Researcher: The target is AlgP family protein, from Pseudomonadaceae.
Target sequence: MSAKKSKKAVPTPLHLLQQLSQSLLEHLDDACTQALADAEKLLAKLEKQRGKAQDKLHGAHGKLQAAAAAGKAKAQSKARKGIDELEGLLSALEDRQAETRVYIVQLKKDAQQSLKLAQGVEKVKEAADKALDA
Starting binder, a minibinder: MEELFRRAKERGDFSPFLDELIREFRELGFSERSIRTLERARENARSISAAGVAQTLAEIINEIGVSGLSPRQRRAYNRVGDEVFEVILN

A model of the two together, with the target as the first chain:
């Protein structure tokens, strides 16, 4: 296209490249920011749930101790089952936390690589801007 | 799915919850290995505990890793896990 300098009124292939480049940069930044924010919120929620489970586990140990002191075999068995379930739940919570931390590391690496590629897109946009002003 | 899980926990039968979970995860394209893991829990739906269901979900992530899930799969997995933990802990 050998277009003269027009006042950007014409939707040319070069204007489309300029628009798409800008849109890509904005969407990429938004996507990386949102994914990290969501993962950090999940970690915070998992930590809160782990604290609740630990509190319940402490309470279950107290119930076992009381049942053992009172010689209540049925209550002892129920308390032991509750302890086993809470320990399983804690293990599941800890596994989710560990995997979420791995994911955050991978997201940060992906964001760094994407930023490098975005520098290339920014150069393309800059070249398009220059061509349109000329 | 929170209400299905709550009722399953109260009744001691996770069949309705696991059936719906398997249906949803199949539609979202979870691997056949992940589906078989859920189906094993489904076979024991009347004997498995609420914590056992939570551990079954953790097994899926341990096999795949969170980065192995699409954004839609990850959102569904996290939502279901959150609902399960809320019911068990509250």
């Amino acid at each position: 296209m050998s277009a003269k300098k027009s006042k950007k009124a014409v939707p040319t292939p070069l204007h489309l490249l300029q628009q798409l480049s800008q849109s890509l940069l904005e969407h990429l930044d938004d996507a990386c920011t949102q994914a990290l924010a969501d993962a950090e919120k999940l970690l915070a929620k998992l930590e809160k749930q782990r604290g609740k489970a630990q509190d319940k586990l402490h309470g279950a140990h107290g119930k076992l101790q009381a049942a053992a002191a009172a010689g209540k075999a049925k209550a002892q068995s129920k308390a032991r089952k509750g302890i086993d379930e809470l320990e399983g739940l804690l293990s599941a919570l800890e596994d989710r936390q560990a995997e979420t931390r791995v994911y955050i590391v991978q997201l940060k690496k992906d964001a760094q690589q994407s930023l490098k590629l975005a520098q290339g897109v920014e150069k393309v946009k800059e070249a398009a801007d220059k061509a349109l002003d000329a | 799915m929170e209400e299905l899980f709550r009722r399953a926990k109260e009744r001691g039968d996770f069949s309705p919850f696991l059936d719906e979970l398997i249906r949803e995860f199949r539609e979202l394209g979870f691997s056949e290995r992940s589906i078989r893991t859920l189906e094993r829990a489904r076979e024991n739906a009347r004997s498995i505990s609420a914590a056992g269901v939570a551990q079954t979900l953790a097994e899926i992530i341990n096999e795949i890793g969170v980065s192995g899930l699409s954004p839609r799969q990850r959102r569904a997995y996290n939502r279901v896990g959150d609902e399960v933990f809320e019911v068990i802990l509250n």
Every structure and every binding effect we discuss is a computer prediction; none has been measured in a laboratory. First candidate: G65N + N78W + F85W. Is this a neutral change as far as binding goes?

Modeller: No, it's predicted to be strongly detrimental, so the start remains the running best. In the start, binder Asn78 on helix 5 hydrogen-bonds target Arg96, and Phe85 on the same helix packs against target Leu46, Gln49, Leu89, Leu93 and Arg96. Gly65, in a loop, has only a slight contact with Glu99. With the swaps, the complex can't be placed confidently, so there are no new contacts to read. Two bulky tryptophans may crowd helix 5, but the three swaps can't be separated.

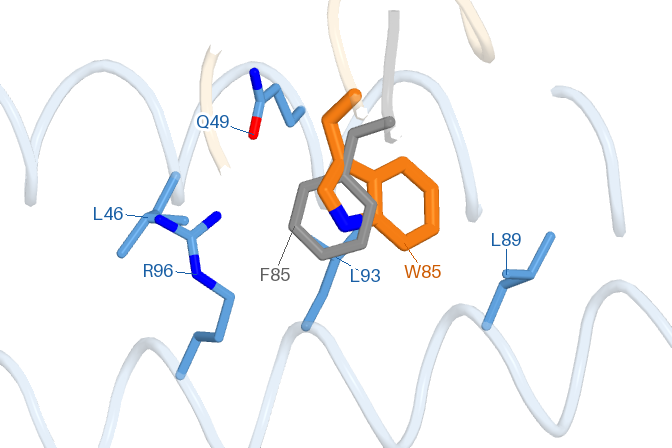
Close-up of F85W, with the old side chain gray, the new one orange and target residues Leu46, Gln49, Leu89, Leu93 and Arg96 blue. These views use one predicted model apiece and draw its polar contacts as dashes; a bond that most other predictions lack is treated as absent in the text.

Researcher: In a hypothetical where the starting design acquires K9Y + V66L + G81A, which direction would binding move?

Modeller: Upward, the predictions say, and this candidate becomes the running best. Loop residue 66 packs on target Glu99 and Tyr103 as valine, and on Thr100 and Tyr103 as leucine. On helix 5, Ala81 packs on target Arg96, which Gly81 only grazed. Tyr9, on helix 1, has no steady target contact yet, and neither did Lys9. The added nonpolar surface at 66 and 81 probably helps, though no single swap can claim the gain.

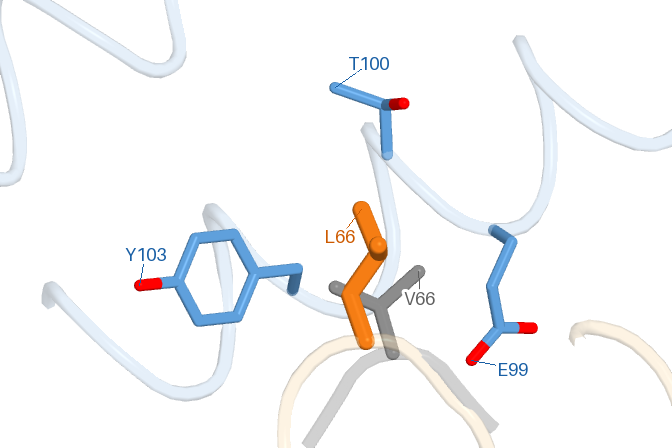
Close-up of V66L with target residues Glu99, Thr100 and Tyr103.

Researcher: Tell me whether the A58R + G65R + E86I variant gains or loses affinity for the target.

Modeller: It loses affinity, by prediction, and isn't carried forward. Yet two salt bridges appear: Arg58 on helix 4 with target Asp95, and Arg65 in the loop with target Glu99. Against that, Ala58 gives up its packing on target Ala92, Ile86 on helix 5 lacks the hydrogen bond Glu86 made to Gln49, and binder Ala51 and Gln55 lose contacts nearby. The new charge pairs apparently don't repay those losses.

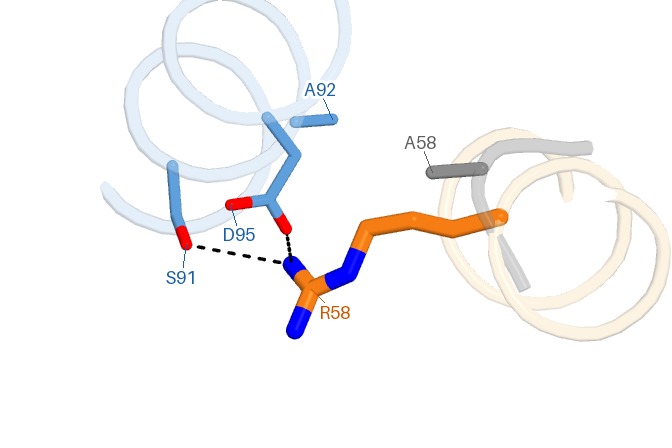
Close-up of A58R with target residues Ser91, Ala92 and Asp95.

Researcher: Is F85T a neutral change as far as binding goes?

Modeller: No, it's predicted to be beneficial, and it becomes the running best. Phe85 packs on target Leu89, Ala92, Leu93 and Arg96; Thr85 touches Gln49, Leu89 and Leu93 instead. Meanwhile Tyr9 now packs on target Glu85 and hydrogen-bonds to it. As this is a single swap, the gain belongs to it. A smaller side chain may simply fit this part of helix 5 better.

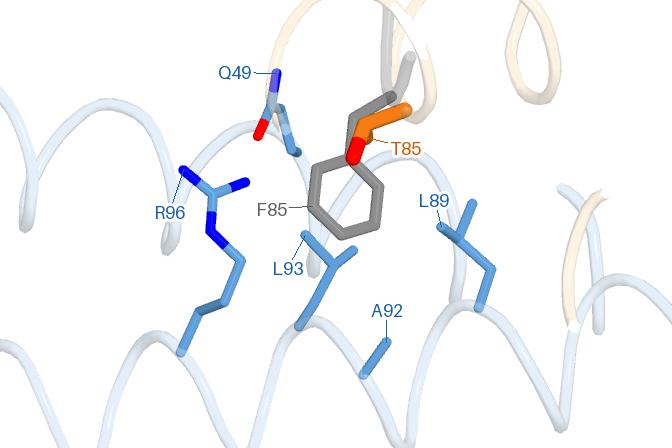
Close-up of F85T with target residues Gln49, Leu89, Ala92, Leu93 and Arg96.

Researcher: Suppose the running best acquires L66V + T85E + L89F. Which direction would binding move?

Modeller: Sharply downward, by prediction, so the running best stands. Glu85 does form a salt bridge with target Arg96, but it leaves Gln49 and Leu89. Leu89, near the end of helix 5, packs on target Gln49, Lys52, Ala53 and Leu89, and its backbone hydrogen-bonds Lys56; Phe89 keeps the packing, adds Leu93 and loses that backbone bond. Val66 no longer touches Glu99 or Thr100, and Tyr9 loses Glu85. The blame can't be divided among the three.

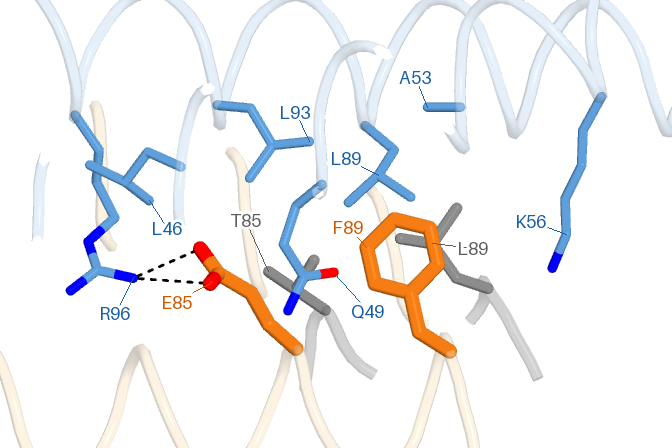
Close-up of T85E and L89F with target residues Leu46, Gln49, Ala53, Lys56, Leu89, Leu93 and Arg96.

Researcher: Does the I61K variant gain or lose affinity for the target?

Modeller: It loses affinity in the predictions, and the running best is unchanged. Ile61, on helix 4, packs on target Glu99. Lys61 has the opposite charge to Glu99 yet hardly meets it, and no salt bridge forms. Neighbouring Asn62 also loses its contacts with target Asp95. The likely reason is that lysine gives up isoleucine's nonpolar packing and gets no charge pair in return.

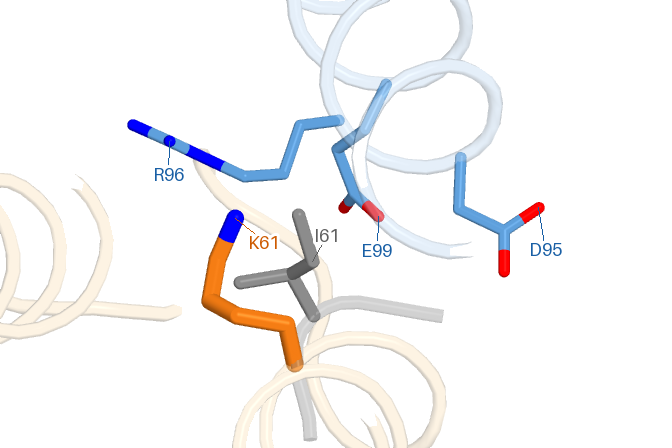
Close-up of I61K with target residues Asp95, Arg96 and Glu99.

Researcher: Is I64N a neutral change as far as binding goes?

Modeller: Yes, neutral by prediction, and the running best stays. Residue 64 is on helix 4 but has no steady target contact as isoleucine or as asparagine, so there is probably little at the interface for its polarity to alter.

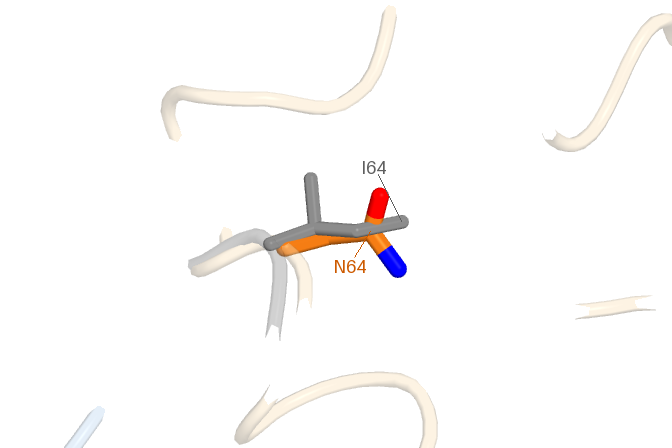
Close-up of I64N, with no target residue close enough to be drawn.

Researcher: If the running best acquires L89W, which way does binding move?

Modeller: Far downward, by prediction, so the swap is dropped. Trp89 still packs on target Gln49, Lys52, Ala53 and Leu89, and even adds Lys56, but the backbone hydrogen bond to Lys56 is gone. Elsewhere, Tyr9 loses Glu85 and Asp82 stops packing on Lys45. This swap is alone, so the loss is its own; tryptophan is probably too bulky here.

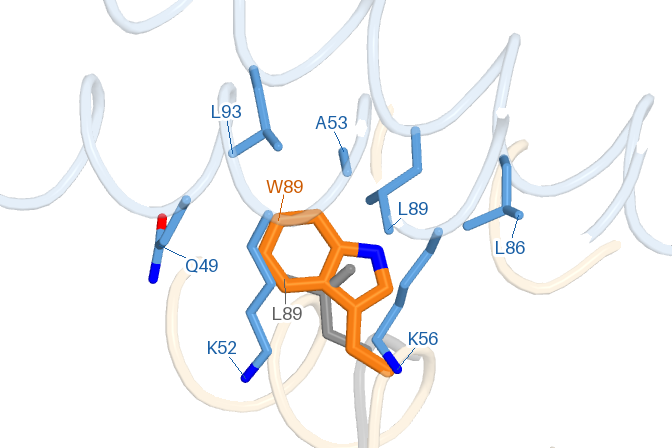
Close-up of L89W with target residues Gln49, Lys52, Ala53, Lys56, Leu86, Leu89 and Leu93.

Researcher: Tell me whether the Y9V + A58R + L66V variant gains or loses affinity.

Modeller: It's predicted to lose affinity, and the running best remains. Val9 can't replace Tyr9's hydrogen bond and packing on target Glu85. Arg58 again pairs with Asp95, this time keeping contact with Ala92, while Val66 loses Thr100 and Tyr103. Binder Arg74 gains a salt bridge with Glu99, but Ala51 and Gln55 both leave Gly88. Again, added charge pairs seem not to make up for lost packing, though the swaps are confounded.

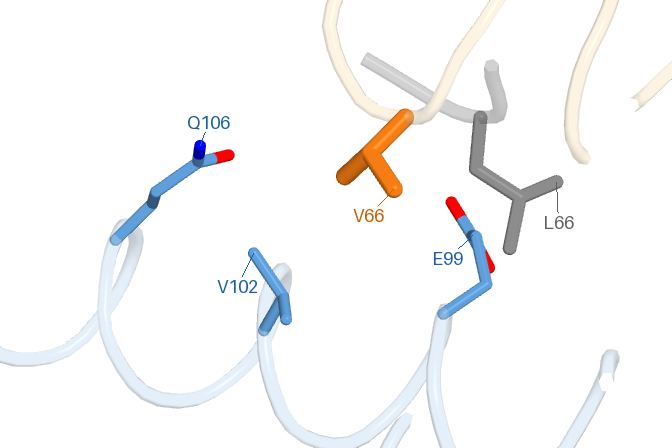
Close-up of L66V, the old binder laid onto the new pose, with target residues Glu99, Val102 and Gln106.

Researcher: Is A51H + N62K + L89I a neutral change?

Modeller: Yes, the predictions call it neutral as a set, so nothing is carried forward. On helix 4, His51 keeps alanine's packing on target Glu85 and Gly88, and Lys62 trades asparagine's hydrogen bond to Asp95 for a salt bridge. Ile89 loses Ala53 but keeps the other packing and the backbone hydrogen bond to Lys56. Isoleucine is close to leucine in size and polarity, which may be why so much survives.

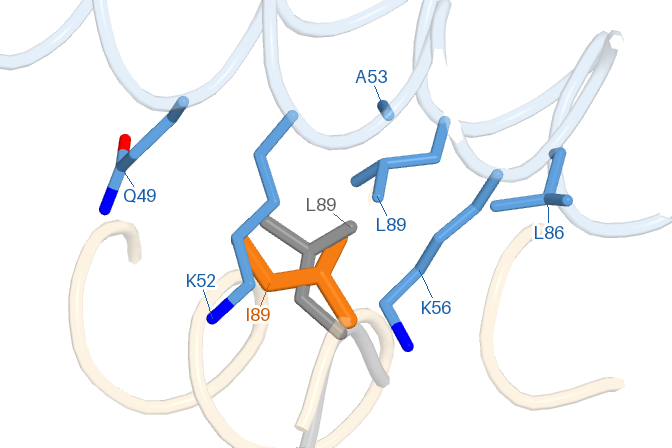
Close-up of L89I with target residues Gln49, Lys52, Ala53, Lys56, Leu86 and Leu89.

Researcher: Give the running best I61A + D82Y + E86K. Which direction?

Modeller: Strongly downward, by prediction, and it's set aside. Before the swaps, Ile61 packs on target Glu99, Asp82 on helix 5 forms a salt bridge with Lys45 and a hydrogen bond to Gln49, and Glu86 hydrogen-bonds Gln49 too. Afterwards no pose is trustworthy enough to show contacts. Losing Asp82's negative charge opposite Lys45 is a plausible factor, but not an isolated one.

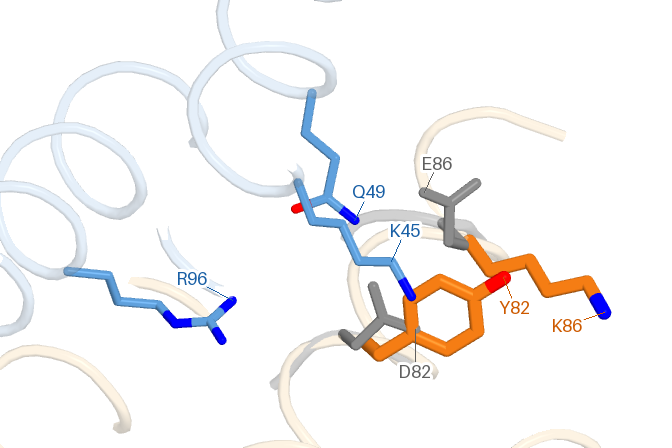
Close-up of D82Y and E86K, the variant laid onto the earlier design's pose, with target residues Lys45, Gln49 and Arg96.

Researcher: Does the Y77L variant gain or lose affinity?

Modeller: Neither; predicted affinity is unchanged, and so is the running best. Tyr77, on helix 5, only brushes target Arg96, and Leu77 has no steady contact. Asn62 loses Asp95, while the side chain of Gln55 gains a hydrogen bond to the backbone of Gly88. With so little contact at 77 to begin with, little was probably at stake.

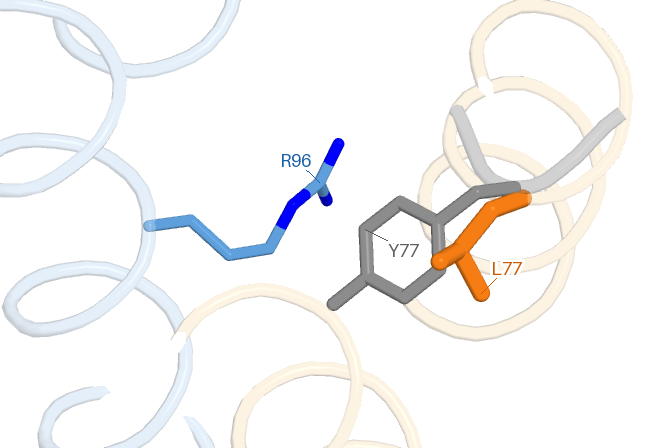
Close-up of Y77L with target residue Arg96.

Researcher: Is A54K + A58W + E86M neutral for binding?

Modeller: No, it's predicted to be severely detrimental, and it isn't kept. On helix 4, Lys54 packs on target Leu89 and Ala92, which Ala54 only grazed, while Trp58 leaves Ala92 for Asp95. Ala51 and Gln55 lose their packing on the target, and Met86 lacks glutamate's hydrogen bond to Gln49. Large side chains in place of two alanines may crowd helix 4, but the set doesn't show which swap matters most.

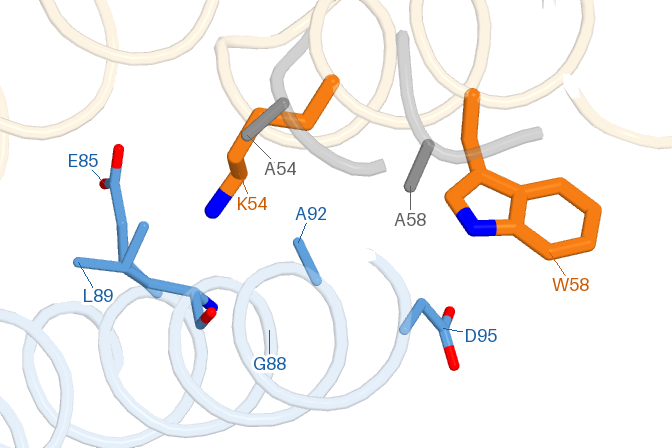
Close-up of A54K and A58W with target residues Glu85, Gly88, Leu89, Ala92 and Asp95.

Researcher: And if the running best acquires N44E, where does binding go?

Modeller: Probably nowhere; the prediction is flat, and the running best stays. Residue 44, on helix 3, has no steady target contact before or after, so the added negative charge has no partner there.

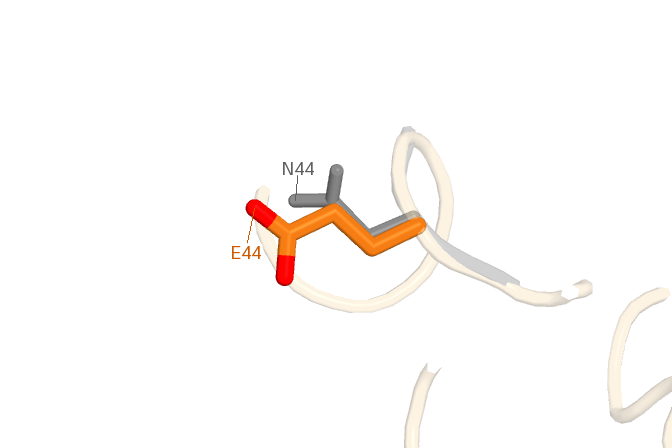
Close-up of N44E, with no target residue close enough to be drawn.

Researcher: Does R33E gain or lose affinity?

Modeller: Neither, by prediction, and the running best is kept. This position is also on helix 3 and without steady target contact. Even reversing the charge makes no clear difference, presumably because it's away from the interface.

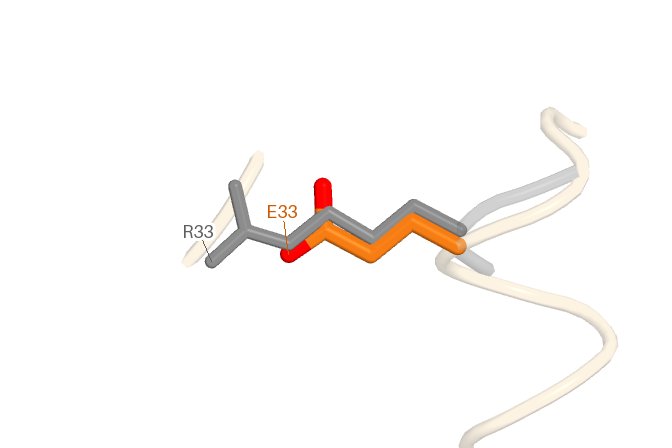
Close-up of R33E, with no target residue close enough to be drawn.

Researcher: Is N78E a neutral change?

Modeller: Yes, neutral by prediction, with no change to the running best. Asn78 hydrogen-bonds target Arg96; Glu78 loses that and packs on Leu42 instead, while Asp82 stops packing on Lys45. The hydrogen bond at 78 seems dispensable, though the contacts don't fully explain why.

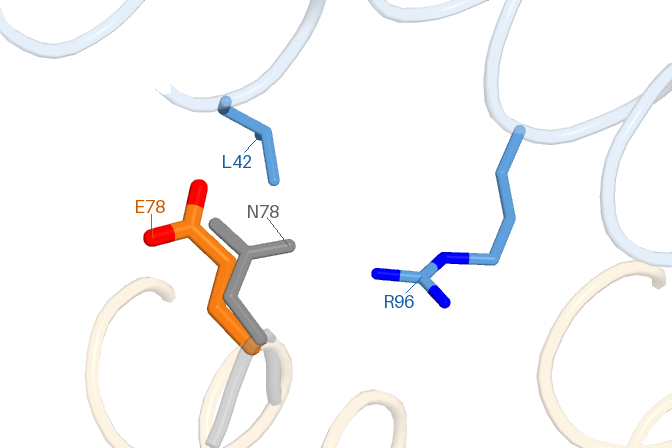
Close-up of N78E with target residues Leu42 and Arg96.

Researcher: Put Q55E into the running best. Which direction?

Modeller: Flat, most likely, so the running best holds. On helix 4, both Gln55 and Glu55 pack on target Gly88. The two are similar in size, which probably explains the preserved contact.

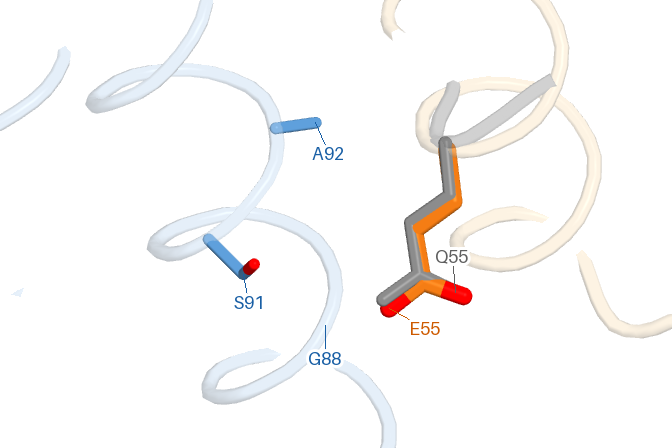
Close-up of Q55E with target residues Gly88, Ser91 and Ala92.

Researcher: Does A51K + R74Y + L89M gain or lose affinity?

Modeller: It loses affinity, by prediction, and the running best stands. Lys51 swaps target Glu85 for a salt bridge with Asp84. Tyr74, on helix 5, still packs on Tyr103 but lacks arginine's hydrogen bond to it. Met89 keeps leucine's contacts, including the backbone bond, and adds Lys56. Gln55, Ile61 and Asn62 all lose packing, so the damage may lie mostly away from 89, but that isn't isolated.

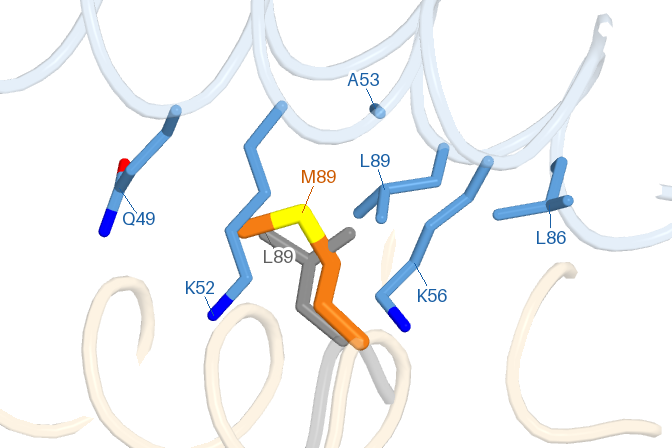
Close-up of L89M with target residues Gln49, Lys52, Ala53, Lys56, Leu86 and Leu89.

Researcher: So which design finishes as the overall best?

Modeller: The one carrying K9Y + V66L + G81A and then F85T. It's predicted to bind far better than the start, with a confidently modelled interface.
Final binder: MEELFRRAYERGDFSPFLDELIREFRELGFSERSIRTLERARENARSISAAGVAQTLAEIINEIGLSGLSPRQRRAYNRVADEVTEVILN

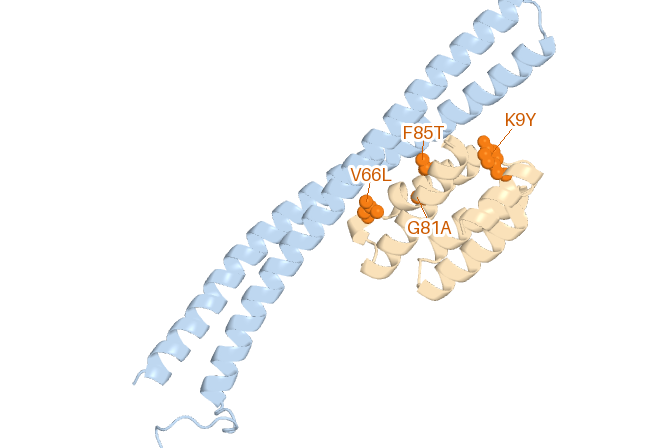
The whole final complex, target pale blue and binder pale orange, with side chains that differ from the start as orange spheres.

Researcher: What does this target want from a binder?

Modeller: The predictions favor nonpolar packing backed by a few well-placed polar contacts. At 89, they favor a mid-sized aliphatic side chain: tryptophan alone is very costly, phenylalanine sits in a failing set, and isoleucine is tolerated in a neutral one. At 85, small threonine beats phenylalanine, while tryptophan and glutamate appear only in losing sets. Position 61 wants isoleucine rather than lysine against Glu99.

Other preferences are less certain because swaps came together. Leucine at 66, tyrosine at 9 and alanine at 81 arrive in a winning set, and valine at 66 recurs in losing ones. Small alanine at 58 looks safest, since arginine and tryptophan there appear only in losing sets, even when arginine reaches Asp95. Keeping Asp82 for Lys45 and Glu86 for Gln49 also looks prudent.

Positions 33, 44, 55, 64, 77 and 78 each tolerate the one single swap tried, so they offer freedom but little predicted gain. Above all, avoid bulk where helices 4 and 5 pack closely, and don't count on a new salt bridge to pay for lost packing.